User: A tyrosine on a strand, among isoleucines and acidic side chains, marks this site on a DUF2004 domain-containing protein from Clostridiaceae.

The target: MLDKNTIIQNLQNEGLDEIDEIEYDDEDVIVLNFFYTFDETELDAARQFANDNAEEEKTEDEWYEECFLPYLTDMAADNIKDIVDEIGEKFDLEGEFILYEMDRDYHDQCECILVLTKKGKDVDIEQILEEIEQ

The starting nanobody: EVQLLESGGGEVQPGGSLRLSCAASGFTVRNSRLHWYRQAPGKQREWVSTIFISSKTKYASSVKGRFTISRDNAKNTLYLQMSSLRAEDTAVYYCAKETLRVGSGSGDDYWGQGTLVTVKP

Structure prediction before any mutation:
């Protein structure tokens, strides 16, 4: 029913990295794991945002946790949403995703789980995520 | 429910090797993002290594090339193979499971109690 290989190839063509399928026991649901990789321009934009929005007395921890990392997460989320919406239109699917938290020590990529479903299917992404960890 | 139990710590000579284990229950290591951290006496806890859901691995620069993170899905166990050990590797080592949550994206990670590694000078 769902053409997984073609969907994955289209996601790769949009720049998403290291796409793997996570096994899930529902033929109308595809669960994918992948990375969004920030380029230097994106990292520089996040640094500029954090520098502009960090008050002079902000700690290094607050610079990262309140400005830098949230900016990267929001940027990744926006870009991934655009990609998922395009794929959803092309393949008649709905997509929901979550992003893992980044850390100051490994913030060059954001790991993501994407759940793609047939349009009209009622999906509980939290339940799916719990089920794949079992 | 979620539990992590580290083992394999002990005393070792400089240049020696140890393998740490982290036995997991209440979740599967196969589909989890898992970490090793360490804390030397009087220092802050520091990140050592991560294994991602994809099985991609990353390491702190201080241990890269000497430590290897891995998992055995059949035994539901995370490992840290340490080689070429140095005095500065002396620390309590902790494994951690990152919480998978929708919405705010944060939740408390699950931590083990730690296992002590001592590299004798």
């Amino acid at each position: 029913m769902l053409d997984k290989n073609t969907i994955i190839q289209n996601l790769q063509n949009e720049g998403l990295d290291e796409i793997d399928e996570i096994e899930y026991d529902d033929e109308d649901v595809i669960v994918l794991n992948f990375f969004y990789t920030f380029d230097e321009t994106e990292l520089d934009a996040a640094r500029q945002f954090a520098n502009d929005n960090a008050e002079e007395e902000k700690t290094e921890d607050e610079w990262y946790e309140e400005c830098f990392l949230p900016y990267l997460t929001d940027m990744a989320a926006d870009n991934i949403k655009d990609i998922v919406d395009e794929i959803g239109e092309k393949f008649d699917l709905e997509g929901e995703f979550i992003l893992y938290e980044m850390d100051r020590d490994y913030h060059d990529q954001c790991e993501c789980i994407l759940v793609l479903t047939k349009k009209g299917k009622d999906v509980d992404i939290e339940q799916i995520l719990e089920e794949i960890e079992q | 429910e979620v539990q992590l139990l580290e083992s394999g710590g002990g005393e070792v000579q400089p240049g020696g090797s140890l393998r740490l284990s982290c036995a997991a229950s209440g979740f599967t290591v196969r589909n989890s993002r898992l970490h090793w951290y360490r804390q030397a006496p009087g220092k802050q806890r520091e990140w050592v290594s991560t294994i991602f859901i994809s099985s991609k691995t990353k390491y702190a620069s201080s241990v890269k090339g000497r430590f290897t993170i891995s998992r055995d899905n059949a035994k539901n166990t995370l490992y840290l193979q340490m080689s070429s050990l140095r005095a500065e590797d002396t620390a309590v080592y902790y494994c951690a499971k990152e919480t998978l949550r929708v919405g705010s994206g944060s939740g408390d990670d699950y931590w083990g109690q730690g296992t002590l590694v001592t590299v004798k000078p």

How should I read its variants?

Advisor: All structures and binding outcomes here come from computation, not measurement. Each variant is built on and compared with the incumbent, the best design so far. Numbering is sequential along each chain and follows no antibody scheme.

User: What does p.Leu100Trp do in CDR3?

Advisor: It comes out ahead in the prediction and becomes the incumbent. Tryptophan keeps leucine's contacts with target Ile98, Tyr100 and Leu129, exchanging Ile113 for Glu126. Its broad ring plausibly covers this largely hydrophobic patch better, although binder Val102 loses contacts.

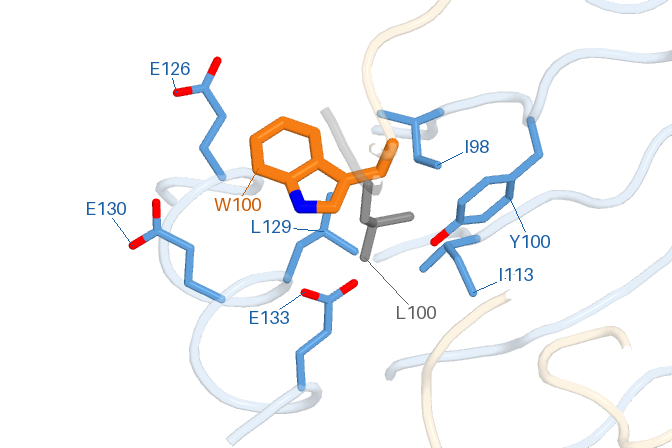
Replacement p.Leu100Trp, old side chain gray and new orange, with target residues including Ile98, Tyr100 and Leu129 in blue. Here and below, any dashes link polar atoms that lie close in one sampled model; the text goes by what most predictions agree on, which may be fewer bonds.

User: And p.Ile53Asn/p.Glu98Phe, in CDR2 and CDR3?

Advisor: This is a far poorer predicted binder. Binder Ile53 lay against target Tyr100 and Ile113, while binder Glu98 hydrogen-bonded to target Glu101's backbone. Losing either interaction could matter, but the variant cannot be placed reliably.

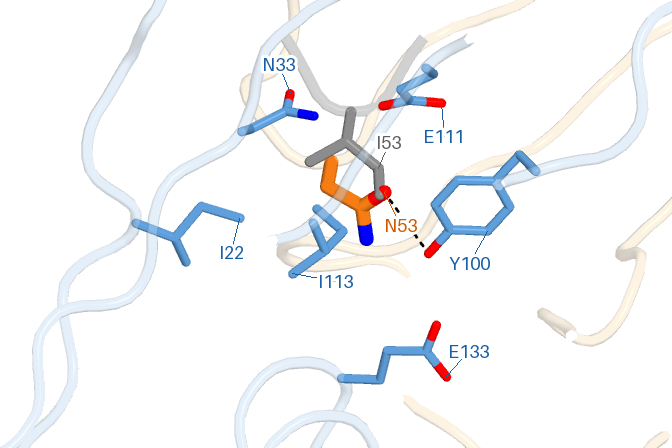
Replacement p.Ile53Asn with target Tyr100, Glu111 and Ile113.

User: What about p.Asn31Tyr/p.Glu98Ser?

Advisor: It comes out behind in the prediction. CDR1's Asn31 and CDR3's Glu98 hydrogen-bonded to the target backbone at Ile132 and Glu101. The replacements may forfeit those bonds, though the new binding geometry is uncertain.

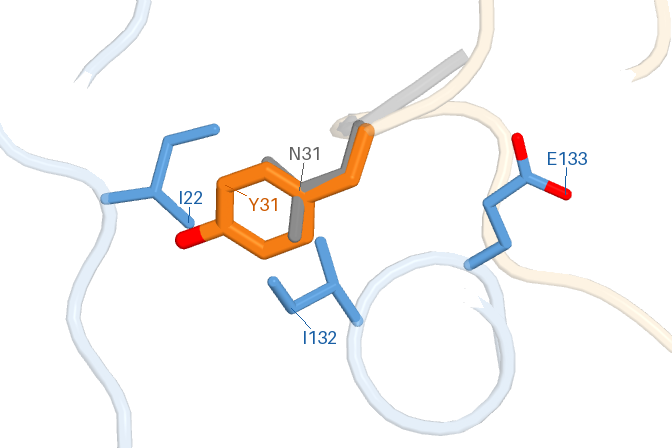
Replacement p.Asn31Tyr with target Ile22, Ile132 and Glu133.

User: How does p.Thr28Ser/p.Ser106Pro/p.Asp109Leu fare?

Advisor: It is expected to be a stronger binder, and all three carry forward. In CDR1, Ser28 preserves the backbone bond to target Glu133. In CDR3, Pro106 rests against target Tyr100 and Glu101, where serine only grazed Glu101, and position 109 still makes no lasting contact. Proline may steady the loop, but its contribution is not isolated.

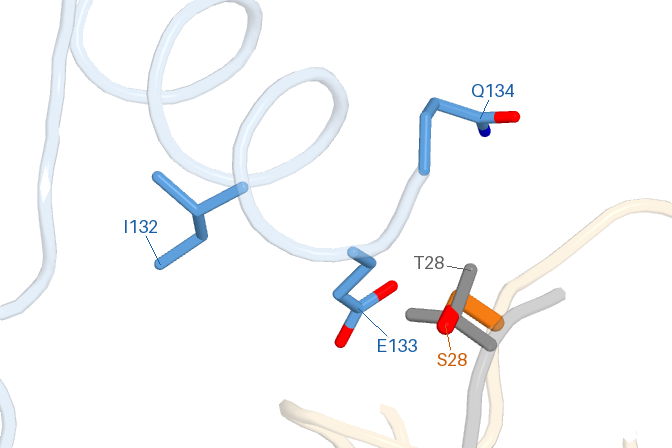
Replacement p.Thr28Ser with target Ile132, Glu133 and Gln134.

User: What happens with p.Arg33Leu/p.Ser54Gly/p.Trp100Pro, across all three loops?

Advisor: The combination is predicted to be harmful. Leucine retains contact with target Tyr100 but loses arginine's salt bridge to Glu111. Glycine gives up target Phe35, and proline keeps target Ile98 and Leu129 without tryptophan's hydrogen bond to Glu133. Any of these losses could contribute.

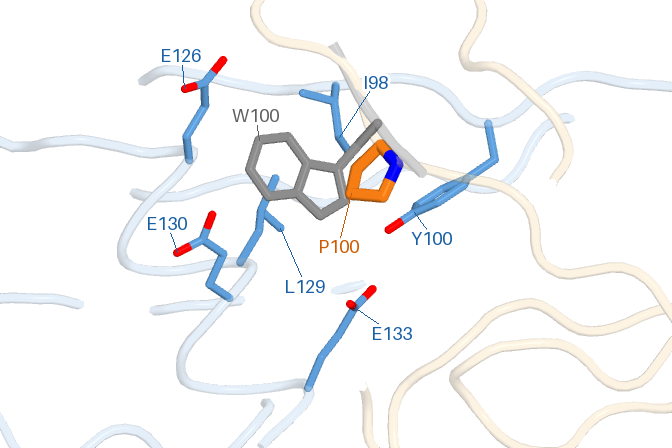
Replacement p.Trp100Pro with target Ile98, Leu129 and Glu133.

User: And p.Ser28Arg/p.Lys56Asn/p.Trp100Lys?

Advisor: That falls far behind in the prediction, and the nanobody shifts position. Arginine keeps the backbone bond to target Glu133, but CDR2's Asn56 loses lysine's salt bridge to target Glu18 and hydrogen bond to Gln109. Binder Lys100 leaves target Ile98 and Leu129, perhaps because charge suits that patch poorly.

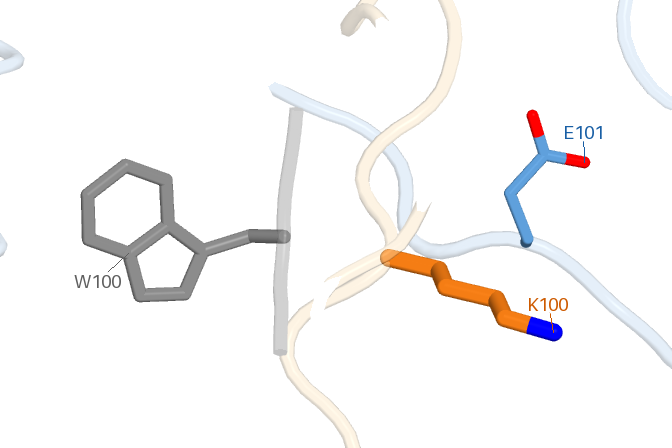
Replacement p.Trp100Lys with target Glu101, the old binder overlaid on the new pose.

User: What of p.Arg33Leu/p.Trp100Pro/p.Arg101Ile/p.Val102Ile?

Advisor: This better predicted binder becomes the incumbent. Binder Leu33 and Pro100 both touch target Tyr100. Where binder Arg101 only brushed the target, Ile101 lies against target Tyr100 and Glu101 and forms a backbone hydrogen bond with Leu99. Binder position 102 switches from target Ile125 to Glu126. Since the leucine and proline also appeared in a losing variant, the isoleucines may compensate, although keeping binder Ser54 also differs.

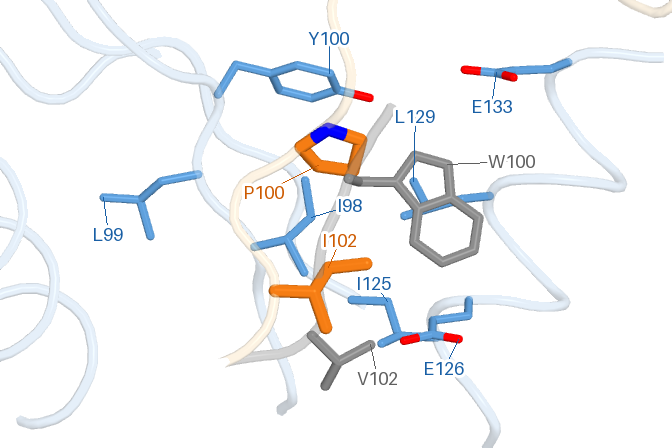
Replacements p.Trp100Pro/p.Val102Ile with target Ile98, Tyr100, Ile125 and Glu126.

User: How about p.Glu98Gln/p.Gly105Glu, both in CDR3?

Advisor: The pair is predicted to be helpful and is kept. Binder Glu98 sat near target Glu101, so neutral glutamine plausibly relieves repulsion, despite making little contact itself. Binder position 105 has no lasting contact either way, while Ile101 gains target Thr73. Neither replacement is tested alone.

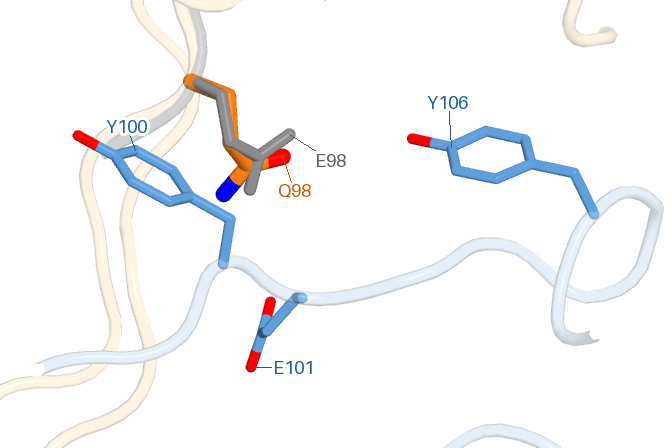
Replacement p.Glu98Gln with target Tyr100, Glu101 and Tyr106.

User: What does p.Pro100Glu do by itself?

Advisor: A much weaker binder is expected. Proline's packing against target Ile98 and Tyr100 disappears, and the new carboxylate sits near target Glu126. Lost hydrophobic contact and charge repulsion probably combine.

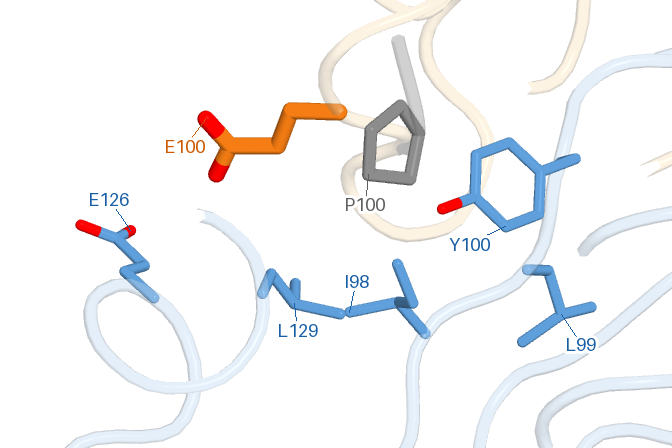
Replacement p.Pro100Glu with target Ile98, Tyr100 and Glu126.

User: And p.Phe27Trp/p.Arg30Gly/p.Asn31Tyr/p.Ile53Leu?

Advisor: The prediction puts it behind. CDR1 positions 27 and 30 hardly engage the target before or after. Binder Tyr31 trades a hydrogen bond to target Ile132's backbone for packing against Ile22 and Ile132, while binder Leu53 preserves isoleucine's contacts. The missing bond is one possible cause.

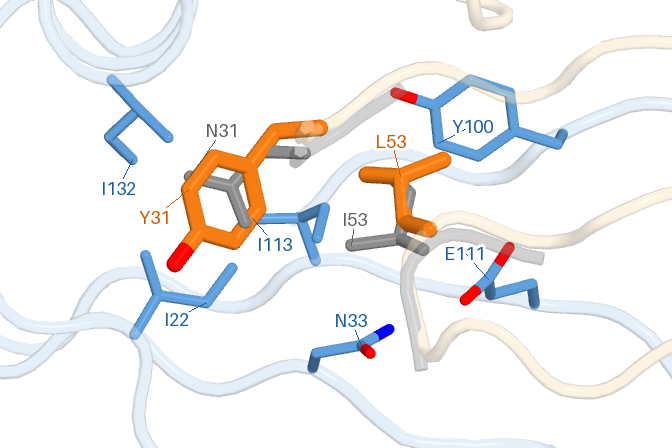
Replacements p.Asn31Tyr/p.Ile53Leu with target Ile22, Tyr100, Ile113 and Ile132.

User: Where does p.Leu33Phe/p.Pro100Gly/p.Ile102Leu land?

Advisor: It is a poorer predicted binder. Phenylalanine still meets target Tyr100, and the new leucine adds target Glu96 and Ile98. Glycine bonds through its backbone to target Glu133 but surrenders proline's packing and may loosen CDR3.

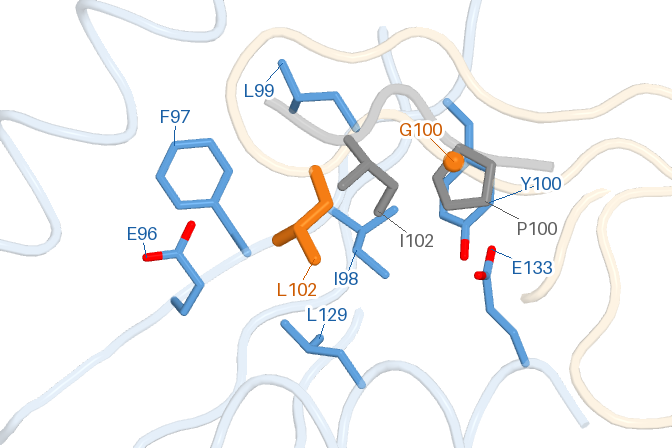
Replacements p.Pro100Gly/p.Ile102Leu with target Glu96, Ile98, Tyr100 and Glu133.

User: What about p.Leu33Pro/p.Pro100Arg?

Advisor: Together they are predicted to be very harmful. Both positions keep their packing, and arginine even adds a salt bridge to target Glu126, so their contacts do not explain it. Binder Lys97 does lose its bridge to target Glu133, and proline might strain CDR1.

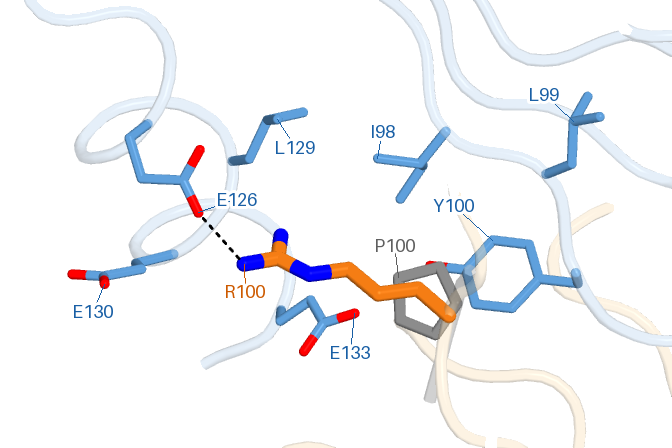
Replacement p.Pro100Arg with target Ile98, Tyr100 and Glu126.

User: How does p.Ser28Asn/p.Phe52Tyr/p.Ile53Asn/p.Gln98Ile compare?

Advisor: It comes out far behind in the prediction. Binder Asn28 adds hydrogen bonds, and position 98 stays peripheral. In CDR2, Tyr52 loses target Tyr106, while Asn53 loses target Ile113 but adds a bond to Glu111. Both variants containing Asn53 fare badly, suggesting a nonpolar preference there, though neither isolates it.

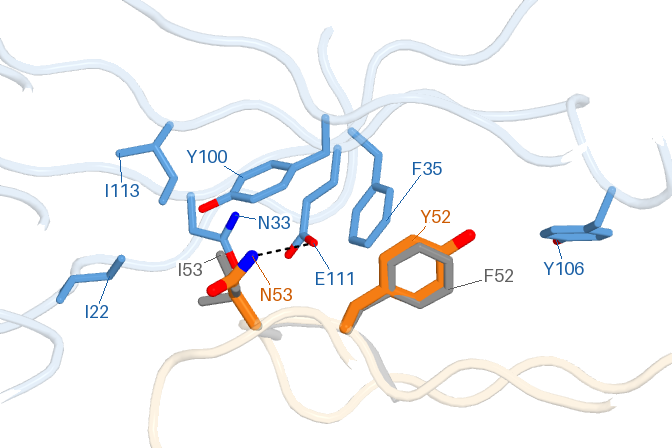
Replacements p.Phe52Tyr/p.Ile53Asn with target Phe35, Tyr106, Glu111 and Ile113.

User: And p.His35Leu/p.Gly107His?

Advisor: This variant is expected to be a weaker binder. CDR1's His35 touched target Tyr106, which leucine does not. CDR3's His107 hydrogen-bonds to target Glu101, which glycine only skimmed, but that apparently fails to compensate.

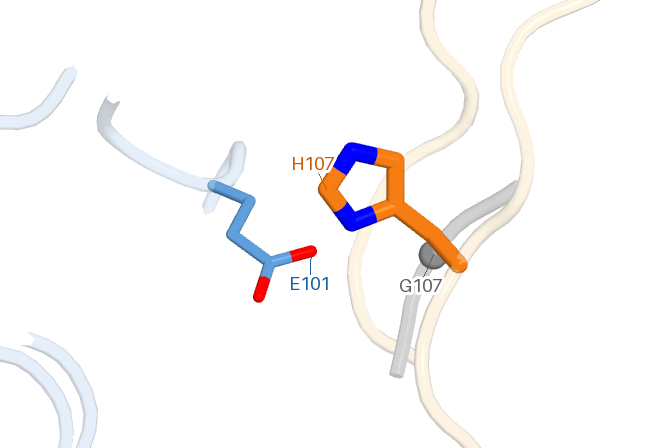
Replacement p.Gly107His with target Glu101.

User: What comes of p.Ser28His/p.Thr50Val?

Advisor: The pair is predicted to be harmless, about level with the incumbent, which stays. Histidine keeps the backbone bond to target Glu133, which needs no particular side chain. In CDR2, valine only grazes target Tyr106, as threonine did.

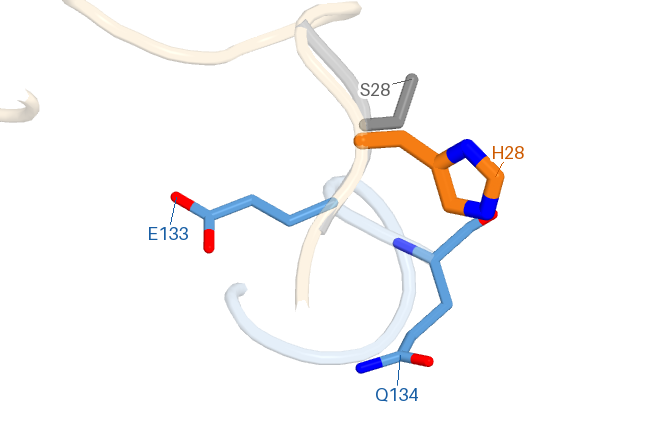
Replacement p.Ser28His with target Glu133 and Gln134.

User: And p.Arg30Leu/p.Phe52Arg/p.Lys56Gly/p.Pro100Asp?

Advisor: It is a far poorer predicted binder, with no dependable placement. Binder Arg30 was peripheral, but Phe52 lay against target Phe35 and Tyr106, Lys56 paired with target Glu18, and Pro100 covered target Ile98 and Tyr100. Removing these together plausibly undermines both CDR2 and CDR3.

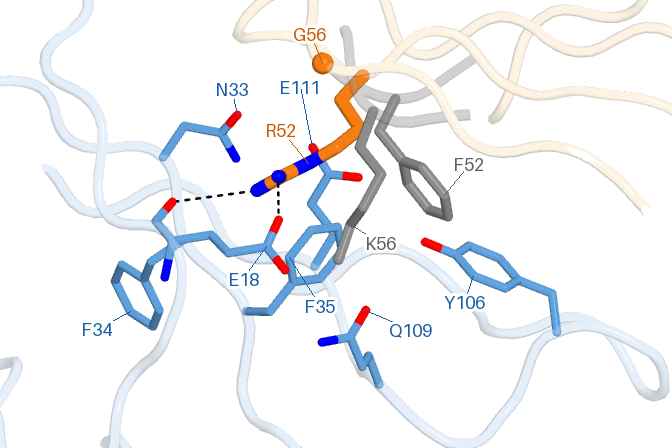
Replacements p.Phe52Arg/p.Lys56Gly with target Glu18, Phe35 and Tyr106.

User: Which design is best overall, and what does this target want?

Advisor: The best carries p.Thr28Ser/p.Arg33Leu/p.Glu98Gln/p.Leu100Pro/p.Arg101Ile/p.Val102Ile/p.Gly105Glu/p.Ser106Pro/p.Asp109Leu. It is a far better predicted binder than the start, with a confidently modelled interface.

Its sequence: EVQLLESGGGEVQPGGSLRLSCAASGFSVRNSLLHWYRQAPGKQREWVSTIFISSKTKYASSVKGRFTISRDNAKNTLYLQMSSLRAEDTAVYYCAKQTPIIGSEPGDLYWGQGTLVTVKP

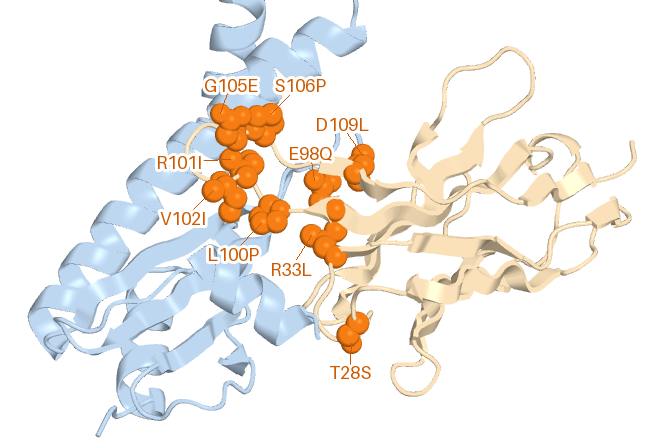
The final complex, target pale blue and binder pale orange, with side chains that differ from the start as orange spheres.

The predictions favor nonpolar side chains around target Ile98, Tyr100 and Ile113, supplied by binder Leu33, Ile53, Pro100 and Ile101, with neutral Gln98 near target Glu101. They favor keeping binder Phe52 and His35 against target Tyr106, Asn31 bonded to the target backbone, and Lys56 paired with target Glu18. Binder Trp47 adds packing, and Lys58 and Lys97 add salt bridges, though none is varied.

Most of these preferences are inferred from combined replacements. On that evidence, the predictions favor avoiding asparagine at binder position 53, tyrosine at 31, and glycine or either charge at 100, where even this acidic target appears to prefer a hydrophobic partner.